Designing a minibinder against inorganic pyrophosphatase

The target is inorganic pyrophosphatase from the Terrabacteria group: MRALVEIPKGSRNKYEFDEETKEIEFDRRLFGAVSFPTDYGFVRDTRTEEGDPLDILVCVAEPTFPGCIVPVKVIALLKMRADDGRDDKVVGVPAGDPAWNKIDEIDELPGDLKDEIAHFFAVYTDLEGEEVEIDGWGSSDEALELIEDCRQRYKEG

The starting binder is: RTEEEEIVENFLRSMLRQYEKEAEEGSPDAEDFREEFLETAENARAFGYELSEELEAKIEEIYEEAQ

Predicted complex (target, then binder):
């Protein structure tokens, strides 16, 4: 499947794709001493129950760029909740990159990356007053089911 | 150009607008947008995307100002 990157790894700026205008725009600077641990964007041609594209984290060694289309192999689902309800994120690796594409599940990620991802999302809005709860990790199969549901919803809209 | 190249072009233009706005106001955040513009342009070109002549000229202008 394909991800459209909104925010490159290492960024302290949050960029957001506007589906109506088809543009990626600056949203805000993150408060605190945090930066994105992966590329971050959305799964193309998807719509969640809340009406947004389905979020995805793309594990990369070096950042890509806003607007980059990355073919992704899905490895997990980060289950989390924000003030507005469910806010799950798909996790994947670049399908065409031999350094990454042999990884099948979240526990195979190198170093502490799994824990860094969960920690980042647990804390990155603390100084903005939004509460976030990390519920845990789902399998690649659970992530693929969510993707299919969101693709079907996109087709209906 | 492809849809993907148009998205990148529009993002680069947005970064220039943010940079110019913040720089005019004397904001210390202006440099972040200039850096993002340059980094995104470099990475997109390395990835094989073509940028418009307008943006290539702006890139050159920024490098000349840095001297």
């Amino acid at each position: 499947m394909r991800a459209l990157v909104e925010i490159p790894k290492g960024s302290r700026n949050k960029y957001e794709f506007d589906e109506e205008t088809k543009e990626i725009e600056f949203d805000r600077r993150l408060f605190g001493a945090v930066s994105f641990p992966t590329d971050y964007g959305f799964v193309r041609d998807t719509r969640t129950e809340e009406g947004d594209p389905l979020d995805i984290l793309v594990c990369v060694a070096e950042p890509t760029f806003p607007g980059c289309i990355v073919p992704v192999k899905v490895i997990a689902l980060l289950k989390m909740r924000a003030d507005d309800g469910r806010d799950d994120k798909v996790v994947g690796v670049p399908a065409g990159d031999p350094a990454w594409n042999k990884i099948d599940e979240i526990d195979e990620l190198p170093g502490d990356l799994k824990d860094e991802i969960a920690h980042f999302f647990a804390v990155y809005t603390d100084l903005e007053g939004e509460e976030v709860e990390i519920d845990g990790w789902g399998s690649s199969d659970e992530a693929l089911e969510l993707i299919e549901d969101c693709r079907q919803r996109y087709k209906e809209g | 150009r492809t849809e993907e190249e148009e998205i990148v072009e529009n993002f680069l233009r947005s970064m220039l607008r943010q940079y110019e706005k913040e720089a005019e106001e004397g904001s210390p955040d202006a440099e972040d947008f200039r850096e993002e513009f340059l980094e995104t342009a470099e990475n997109a070109r390395a990835f094989g995307y073509e940028l418009s002549e307008e943006l290539e000229a702006k890139i050159e202008e920024i490098y000349e100002e840095a001297q």

Every structure described here, and every gain or loss of binding, is a computed estimate rather than a measurement.

1. Can a binder with Glu3 to Arg, Glu4 to Arg and Ala44 to Pro out-bind the starting design, our first parent sequence? Both glutamates form salt bridges with target Arg44, Glu4 also touches target Ile69, and Ala44 rests on target Phe65. No, it is predicted to fall far short, and is dropped. No reliable binding position emerges. The arginines may repel target Arg44, and proline may disrupt helix 2.

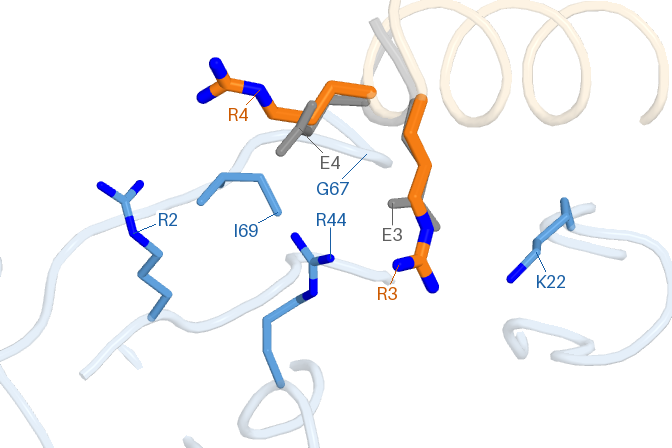
Glu3 to Arg and Glu4 to Arg near target Arg44 and Ile69, with old side chains gray, new ones orange and target residues blue. Dashes in these pictures mark polar contacts in a single prediction; some don't hold up in repeat predictions, and the text doesn't count them.

2. Should Glu3 to Tyr, Asp29 to Glu and Asp32 to Tyr be considered a gain-of-binding variant? Glu3 pairs with target Arg44, and both aspartates with target Arg29. No, it is predicted to lose binding, so the parent sequence stays. Binder Tyr3 only grazes the target, Glu29 makes no lasting contact, and Tyr32 leans on target Arg29. Losing the charge pairs probably costs more than the rings return.

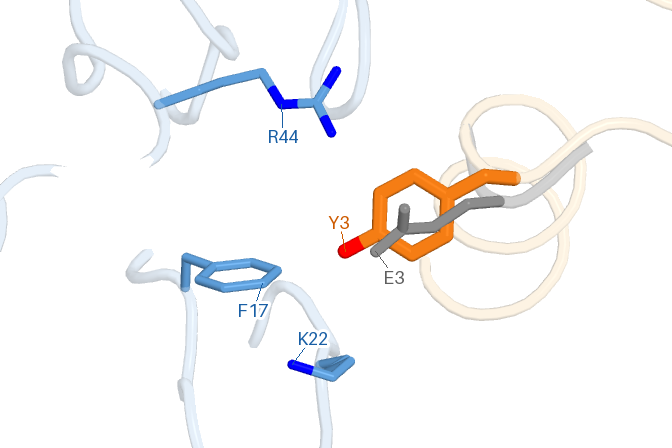
Glu3 to Tyr beside target Phe17, Lys22 and Arg44.

3. If we introduce Glu4 to Pro, Glu9 to Gly and Asp29 to Glu, should we expect the binder to improve? Glu4 contacts target Arg44 and Ile69, Glu9 has no steady partner, and Asp29 pairs with target Arg29. No, expect a steep decline, and the changes are discarded. The modelled complex becomes uncertain. Flexible glycine could loosen helix 1, though this step cannot single out a cause.

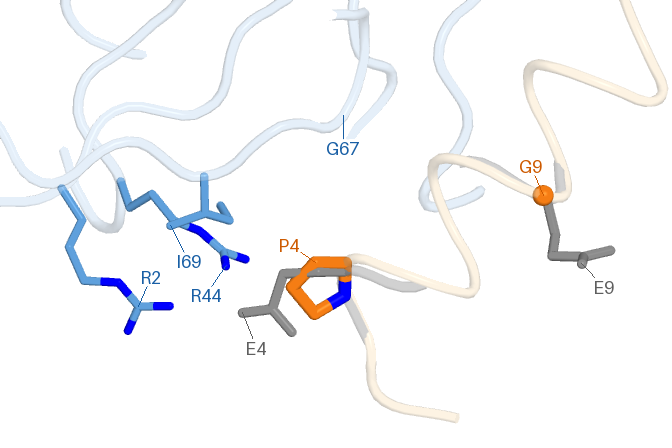
Glu4 to Pro and Glu9 to Gly, with target Arg44 and Ile69.

4. Do Ser14 to Asp, Ala44 to Val and Tyr49 to Leu improve or worsen binding? Ser14 brushes target Ile24 and Glu25, while the other two lie against target Phe65. They greatly worsen predicted binding and are dropped. The binder finds no convincing placement. Aspartate may repel target Glu25, and the branched side chains may fit poorly around target Phe65.

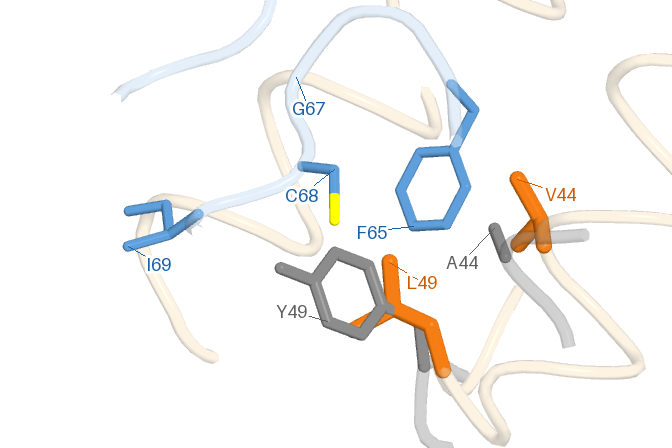
Tyr49 to Leu and Ala44 to Val around target Phe65, Gly67 and Ile69.

5. Does Phe33 to Leu, at a helix 2 position that meets target Phe26, do anything to binding at all? Yes, it sharply weakens predicted binding, so Phe33 stays. This change alone leaves the binder without a dependable docking position. Leucine is still hydrophobic, which suggests that the contact needs the reach or flat face of the ring.

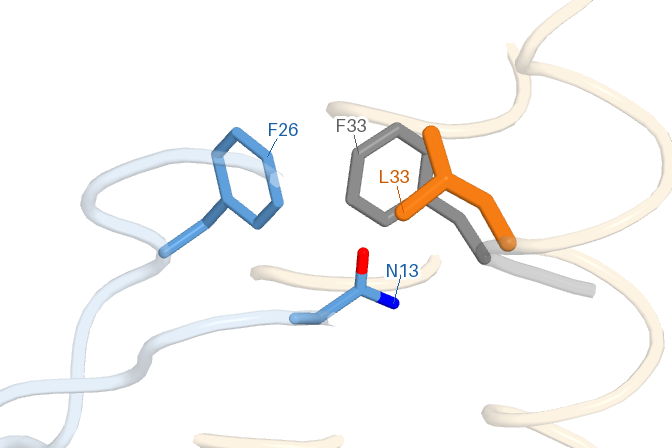
Phe33 to Leu near target Asn13 and Phe26.

6. What is the expected affinity change for Val8 to Asp, Phe11 to Met and Glu36 to Met? Val8 touches target Phe65 and Gly67, Phe11 sits among target Tyr15, Ile24 and Pro66, and Glu36 lies against and hydrogen-bonds to that tyrosine. A large decrease is predicted, and nothing is kept. No trustworthy complex forms. A charge in a nonpolar patch, a missing ring and a lost hydrogen bond could each contribute.

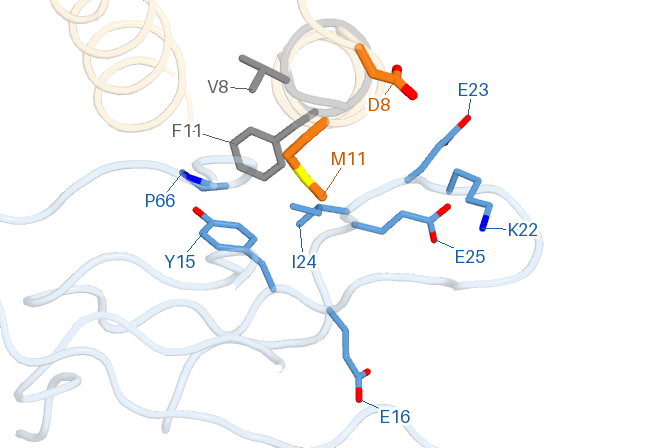
Phe11 to Met and Val8 to Asp, overlaid on the parent's pose, with target Tyr15, Ile24 and Pro66.

7. Can the Phe47 to Tyr variant out-bind the parent sequence? Phe47, in helix 2, presses against target Phe65 and Cys68. Yes, it is predicted to, and it becomes the parent sequence. Binder Tyr47 keeps both contacts and adds a hydrogen bond to the backbone of target Ile69. The likely benefit is that its hydroxyl reaches a polar partner while the ring goes on packing.

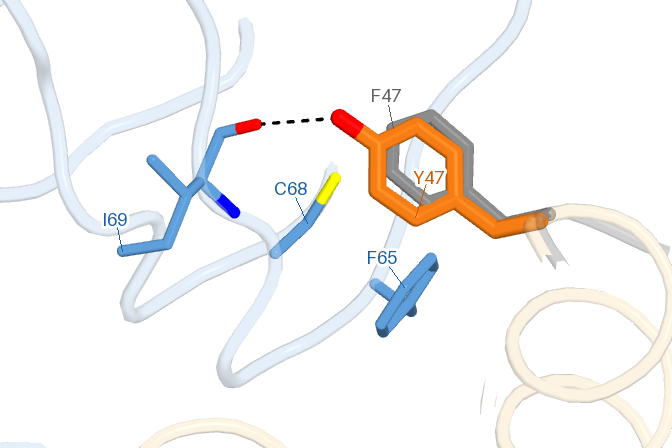
Phe47 to Tyr beside target Phe65, Cys68 and Ile69.

8. Should Glu36 to Ser count as a gain-of-binding change? Glu36, in helix 2, both packs against target Tyr15 and hydrogen-bonds to it. No, it loses predicted binding, and Glu36 remains. Serine keeps the hydrogen bond but gives up the packing, so side-chain length seems to matter. A new salt bridge between binder Glu4 and target Arg2 does not make up the difference.

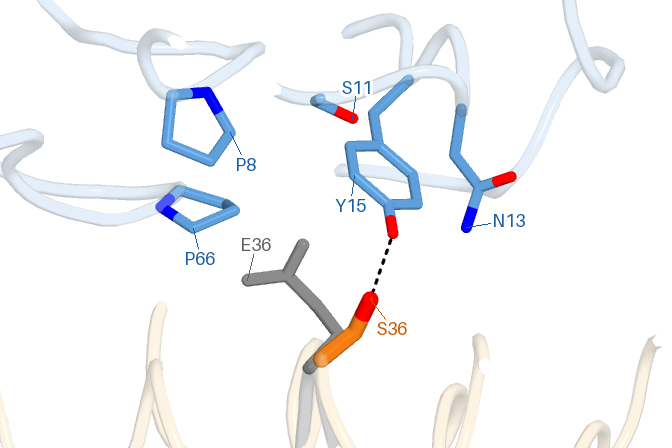
Glu36 to Ser near target Ser11, Asn13 and Tyr15.

9. If we introduce Met15 to Tyr in helix 1, where the methionine touches the target's own Tyr15, should we expect improvement? No, expect a severe decline, leaving the parent sequence as it is. The binder can no longer be placed with confidence. A bulky, rigid ring may not fit the space that a slimmer side chain occupies.

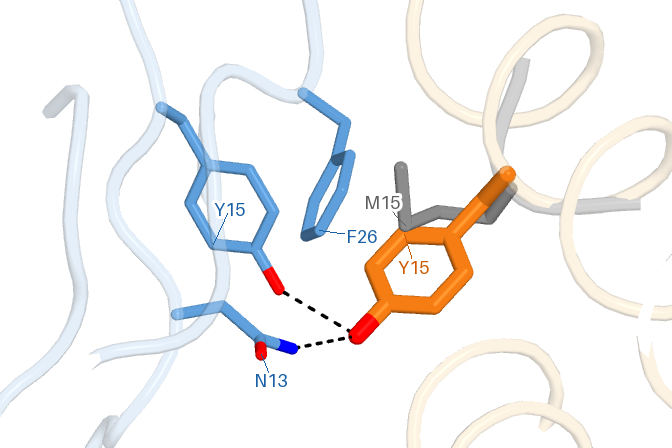
Binder Met15 to Tyr with target Asn13, Tyr15 and Phe26.

10. Can we tell whether Glu4 to Leu, Met15 to Leu and Thr40 to Ile improve or worsen binding? Glu4 contacts target Arg44 and Ile69, Met15 meets target Tyr15, and Thr40 touches target Phe65 and Pro66. They worsen it in the prediction and are set aside. Both leucines retain the packing, but the salt bridge from position 4 disappears, and binder Ile40 touches only target Pro66. These losses may outweigh new contacts from binder Phe33 and Glu36 to target Asn13, and from Glu36 to target Ser11.

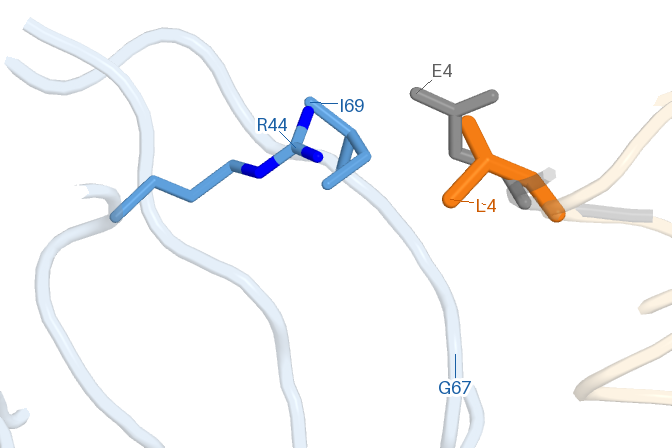
Glu4 to Leu near target Arg44, Gly67 and Ile69.

11. Do Val8 to Ile, Asp32 to Gln and Ala44 to Pro affect binding at all? Val8 touches target Phe65 and Gly67, Asp32 pairs with target Arg29, and Ala44 also meets target Phe65. Yes, modelled binding is much weaker, and none is retained. The binder's position is unresolved. Proline within helix 2 is a suspect, as in step 1, but the lost charge or extra bulk could also matter.

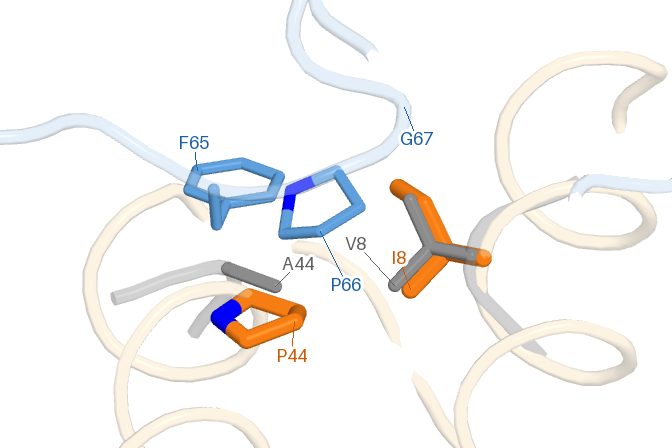
Val8 to Ile and Ala44 to Pro around target Phe65, Pro66 and Gly67.

12. What affinity change should we expect from Asp29 to Gln, Asp32 to Glu and Phe33 to Tyr? The aspartates form salt bridges with target Arg29, and Phe33 rests on target Phe26. Expect a large decrease, so the parent sequence stands. Binder Glu32 keeps its bridge, but Gln29 and Tyr33 disengage. Packing on target Tyr15 and Phe65 also thins, although binder Tyr49 gains hydrogen bonds to the target backbone. Together with step 5, this suggests that position 33 tolerates little alteration.

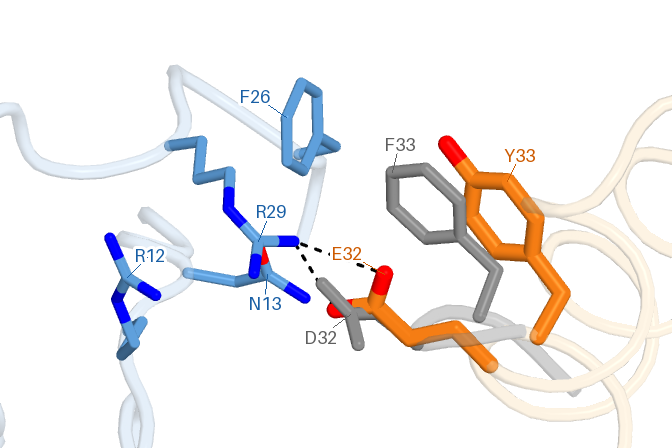
Asp32 to Glu and Phe33 to Tyr near target Phe26 and Arg29.

13. Can Glu36 to Lys, replacing the glutamate that packs and hydrogen-bonds with target Tyr15, out-bind the parent sequence? No, it falls short in the prediction and is dropped. Lysine only skims target Asn13 and Tyr15, and binder Thr40 loses target Phe65 and Pro66, though binder Asp32 gains a hydrogen bond to Asn13. Length alone apparently cannot replace glutamate's combination of fit and hydrogen bonding.

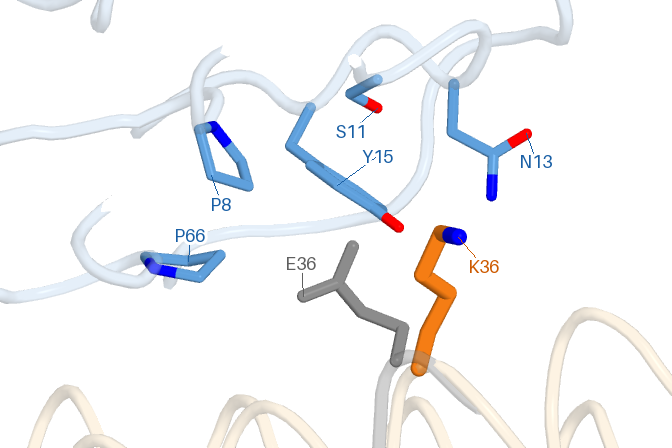
Glu36 to Lys with target Asn13, Tyr15 and Pro66.

14. Do Glu4 to Ile, Phe11 to Tyr and Phe33 to Val make a gain-of-binding variant? Glu4 contacts target Arg44 and Ile69, Phe11 nestles among target Tyr15, Ile24 and Pro66, and Phe33 meets target Phe26. No, predicted binding drops heavily, and all three are discarded. No clear binding arrangement remains. Removing the ring at position 33 may be enough, judging by step 5, so the other changes cannot be assessed.

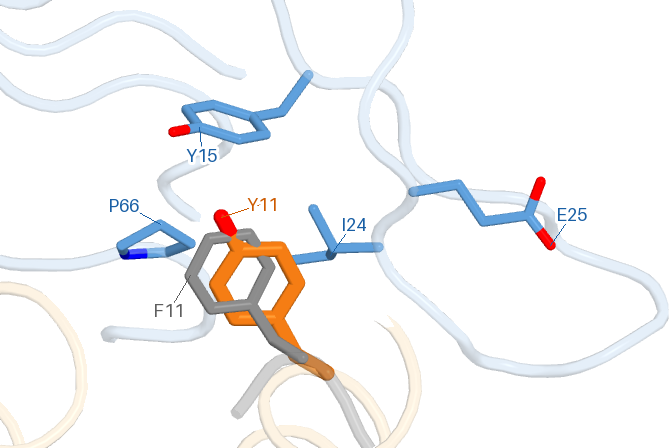
Phe11 to Tyr among target Tyr15, Ile24 and Pro66.

15. If we make Val8 to His, Gln18 to Val and Tyr47 to Trp, should the binder improve? Val8 touches target Phe65 and Gly67, Gln18 touches target Phe26, and Tyr47 engages target Phe65, Cys68 and the Ile69 backbone. No, expect a major decline, with no change kept. The predicted placement is unreliable. Larger rings may crowd target Phe65, and tryptophan lacks the hydroxyl gained in step 7.

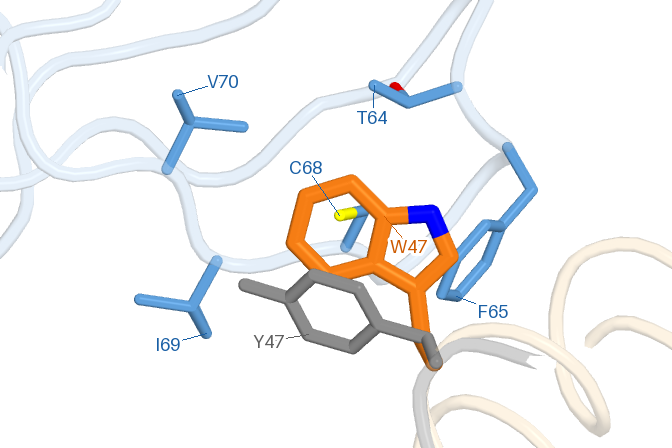
Tyr47 to Trp, overlaid on the parent's pose, with target Phe65, Cys68 and Ile69.

16. Does Glu39 to Arg, at a helix 2 position with no lasting target contact, improve or worsen binding? It improves predicted binding and joins the parent sequence. Binder Arg39 now lies against target Pro8. No salt bridge appears, so the gain plausibly comes from the long side chain extending the packed surface.

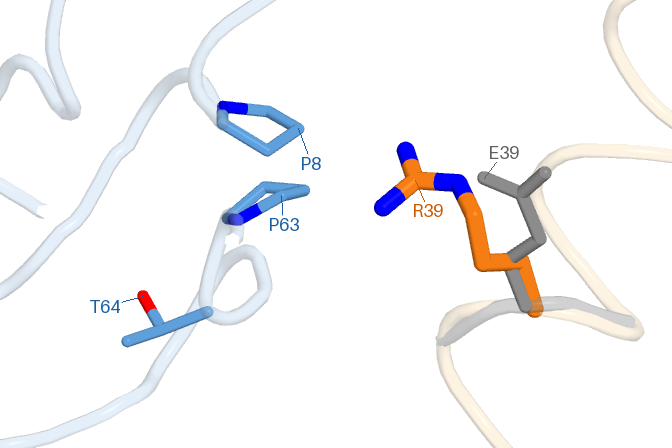
Glu39 to Arg near target Pro8, Pro63 and Thr64.

17. Do Val8 to Thr, Ser14 to Leu and Phe37 to Met do anything to binding? Val8 touches target Phe65 and Gly67, Ser14 grazes target Ile24, Glu25 and Phe26, and Phe37 has no steady target partner. Yes, they strengthen predicted binding, and all carry forward. Binder Thr8 stays on target Phe65 and hydrogen-bonds to the Pro66 backbone, Leu14 packs against target Glu25 and Phe26, and Met37 remains unengaged. Binder Tyr49 gains a hydrogen bond to the backbone of target Gly67, while Gln18 loses its packing on target Phe26. The added bonds and leucine's larger surface probably help, but their shares cannot be separated.

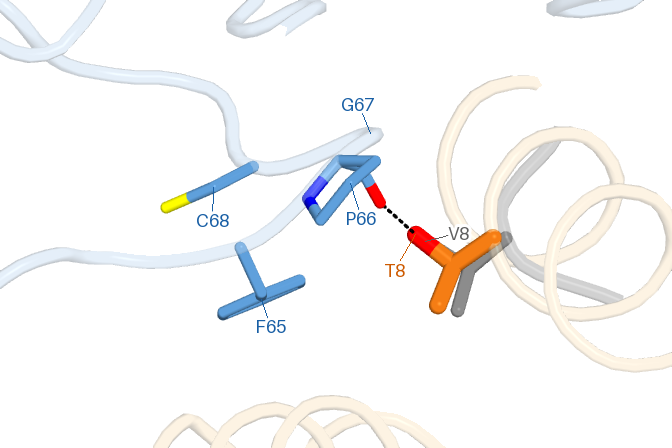
Val8 to Thr beside target Phe65, Pro66 and Gly67.

18. What is the expected affinity change for Glu4 to Pro, Gln18 to Lys and Leu55 to Met? In this parent sequence, Glu4 touches only target Ile69, Gln18 just brushes target Phe26, and Leu55, in helix 3, makes no steady contact. An increase is predicted, and the changes are kept. Binder Pro4 holds target Ile69 and Lys18 lies along target Phe26. Binder Tyr49 adds packing on target Gly67, while Thr40 leaves target Phe65. The new packing may explain the gain. Proline is often tolerated in a helix's first turn, so the loss in step 3 may reflect its companions or the different parent sequence.

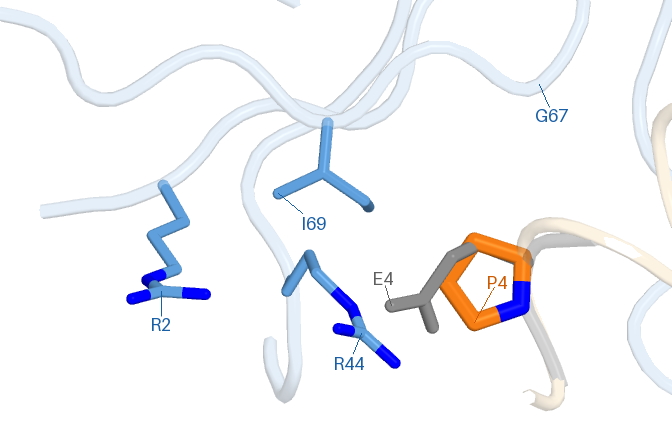
Glu4 to Pro near target Arg44, Gly67 and Ile69.

The best design overall comes from step 18, with a confidently modelled interface and far better predicted binding than the start: RTEPEEITENFLRLMLRKYEKEAEEGSPDAEDFREEMLRTAENARAYGYELSEEMEAKIEEIYEEAQ

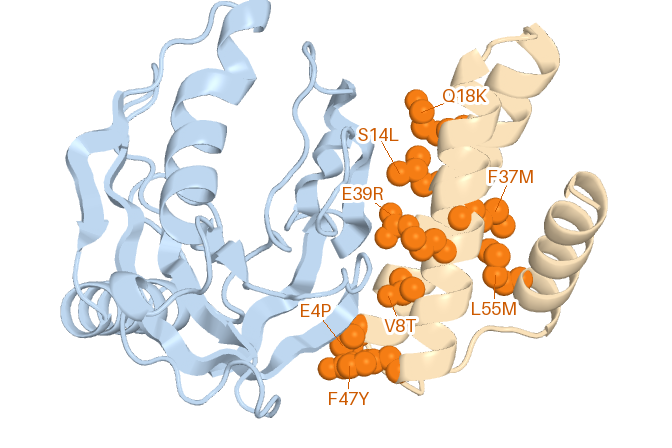
The whole final complex, with the target pale blue, the binder pale orange and side chains that differ from the start as orange spheres.

The predictions favor a binder that covers two largely nonpolar patches. Around target Phe65 and Pro66, they favor a small Ala44, tyrosines at 47 and 49, and compact polar residues in Thr8, Thr40 and Asn43. Binder Thr8, Asn43 and both tyrosines combine packing with hydrogen bonds to the target backbone. Around target Tyr15, Ile24 and Phe26, they favor phenylalanines at 11 and 33, supported by the carbon chains of Ile7, Leu14, Met15 and Lys18.

Among charged positions, the favored binder keeps Glu36 against target Tyr15, a long Arg39 reaching target Pro8, and acids at 3 and 32 facing target Arg44 and Arg29. Single changes support the choices at binder positions 15, 33, 36, 39 and 47, while the rest depend on grouped changes or contacts alone.

The predictions argue against replacing binder Phe33, putting tyrosine at 15, and shortening Glu36 or reversing its charge. More tentatively, they disfavor proline or valine at 44, charge or extra bulk at 8, glycine within helix 1, and removing the acids at 3 and 32.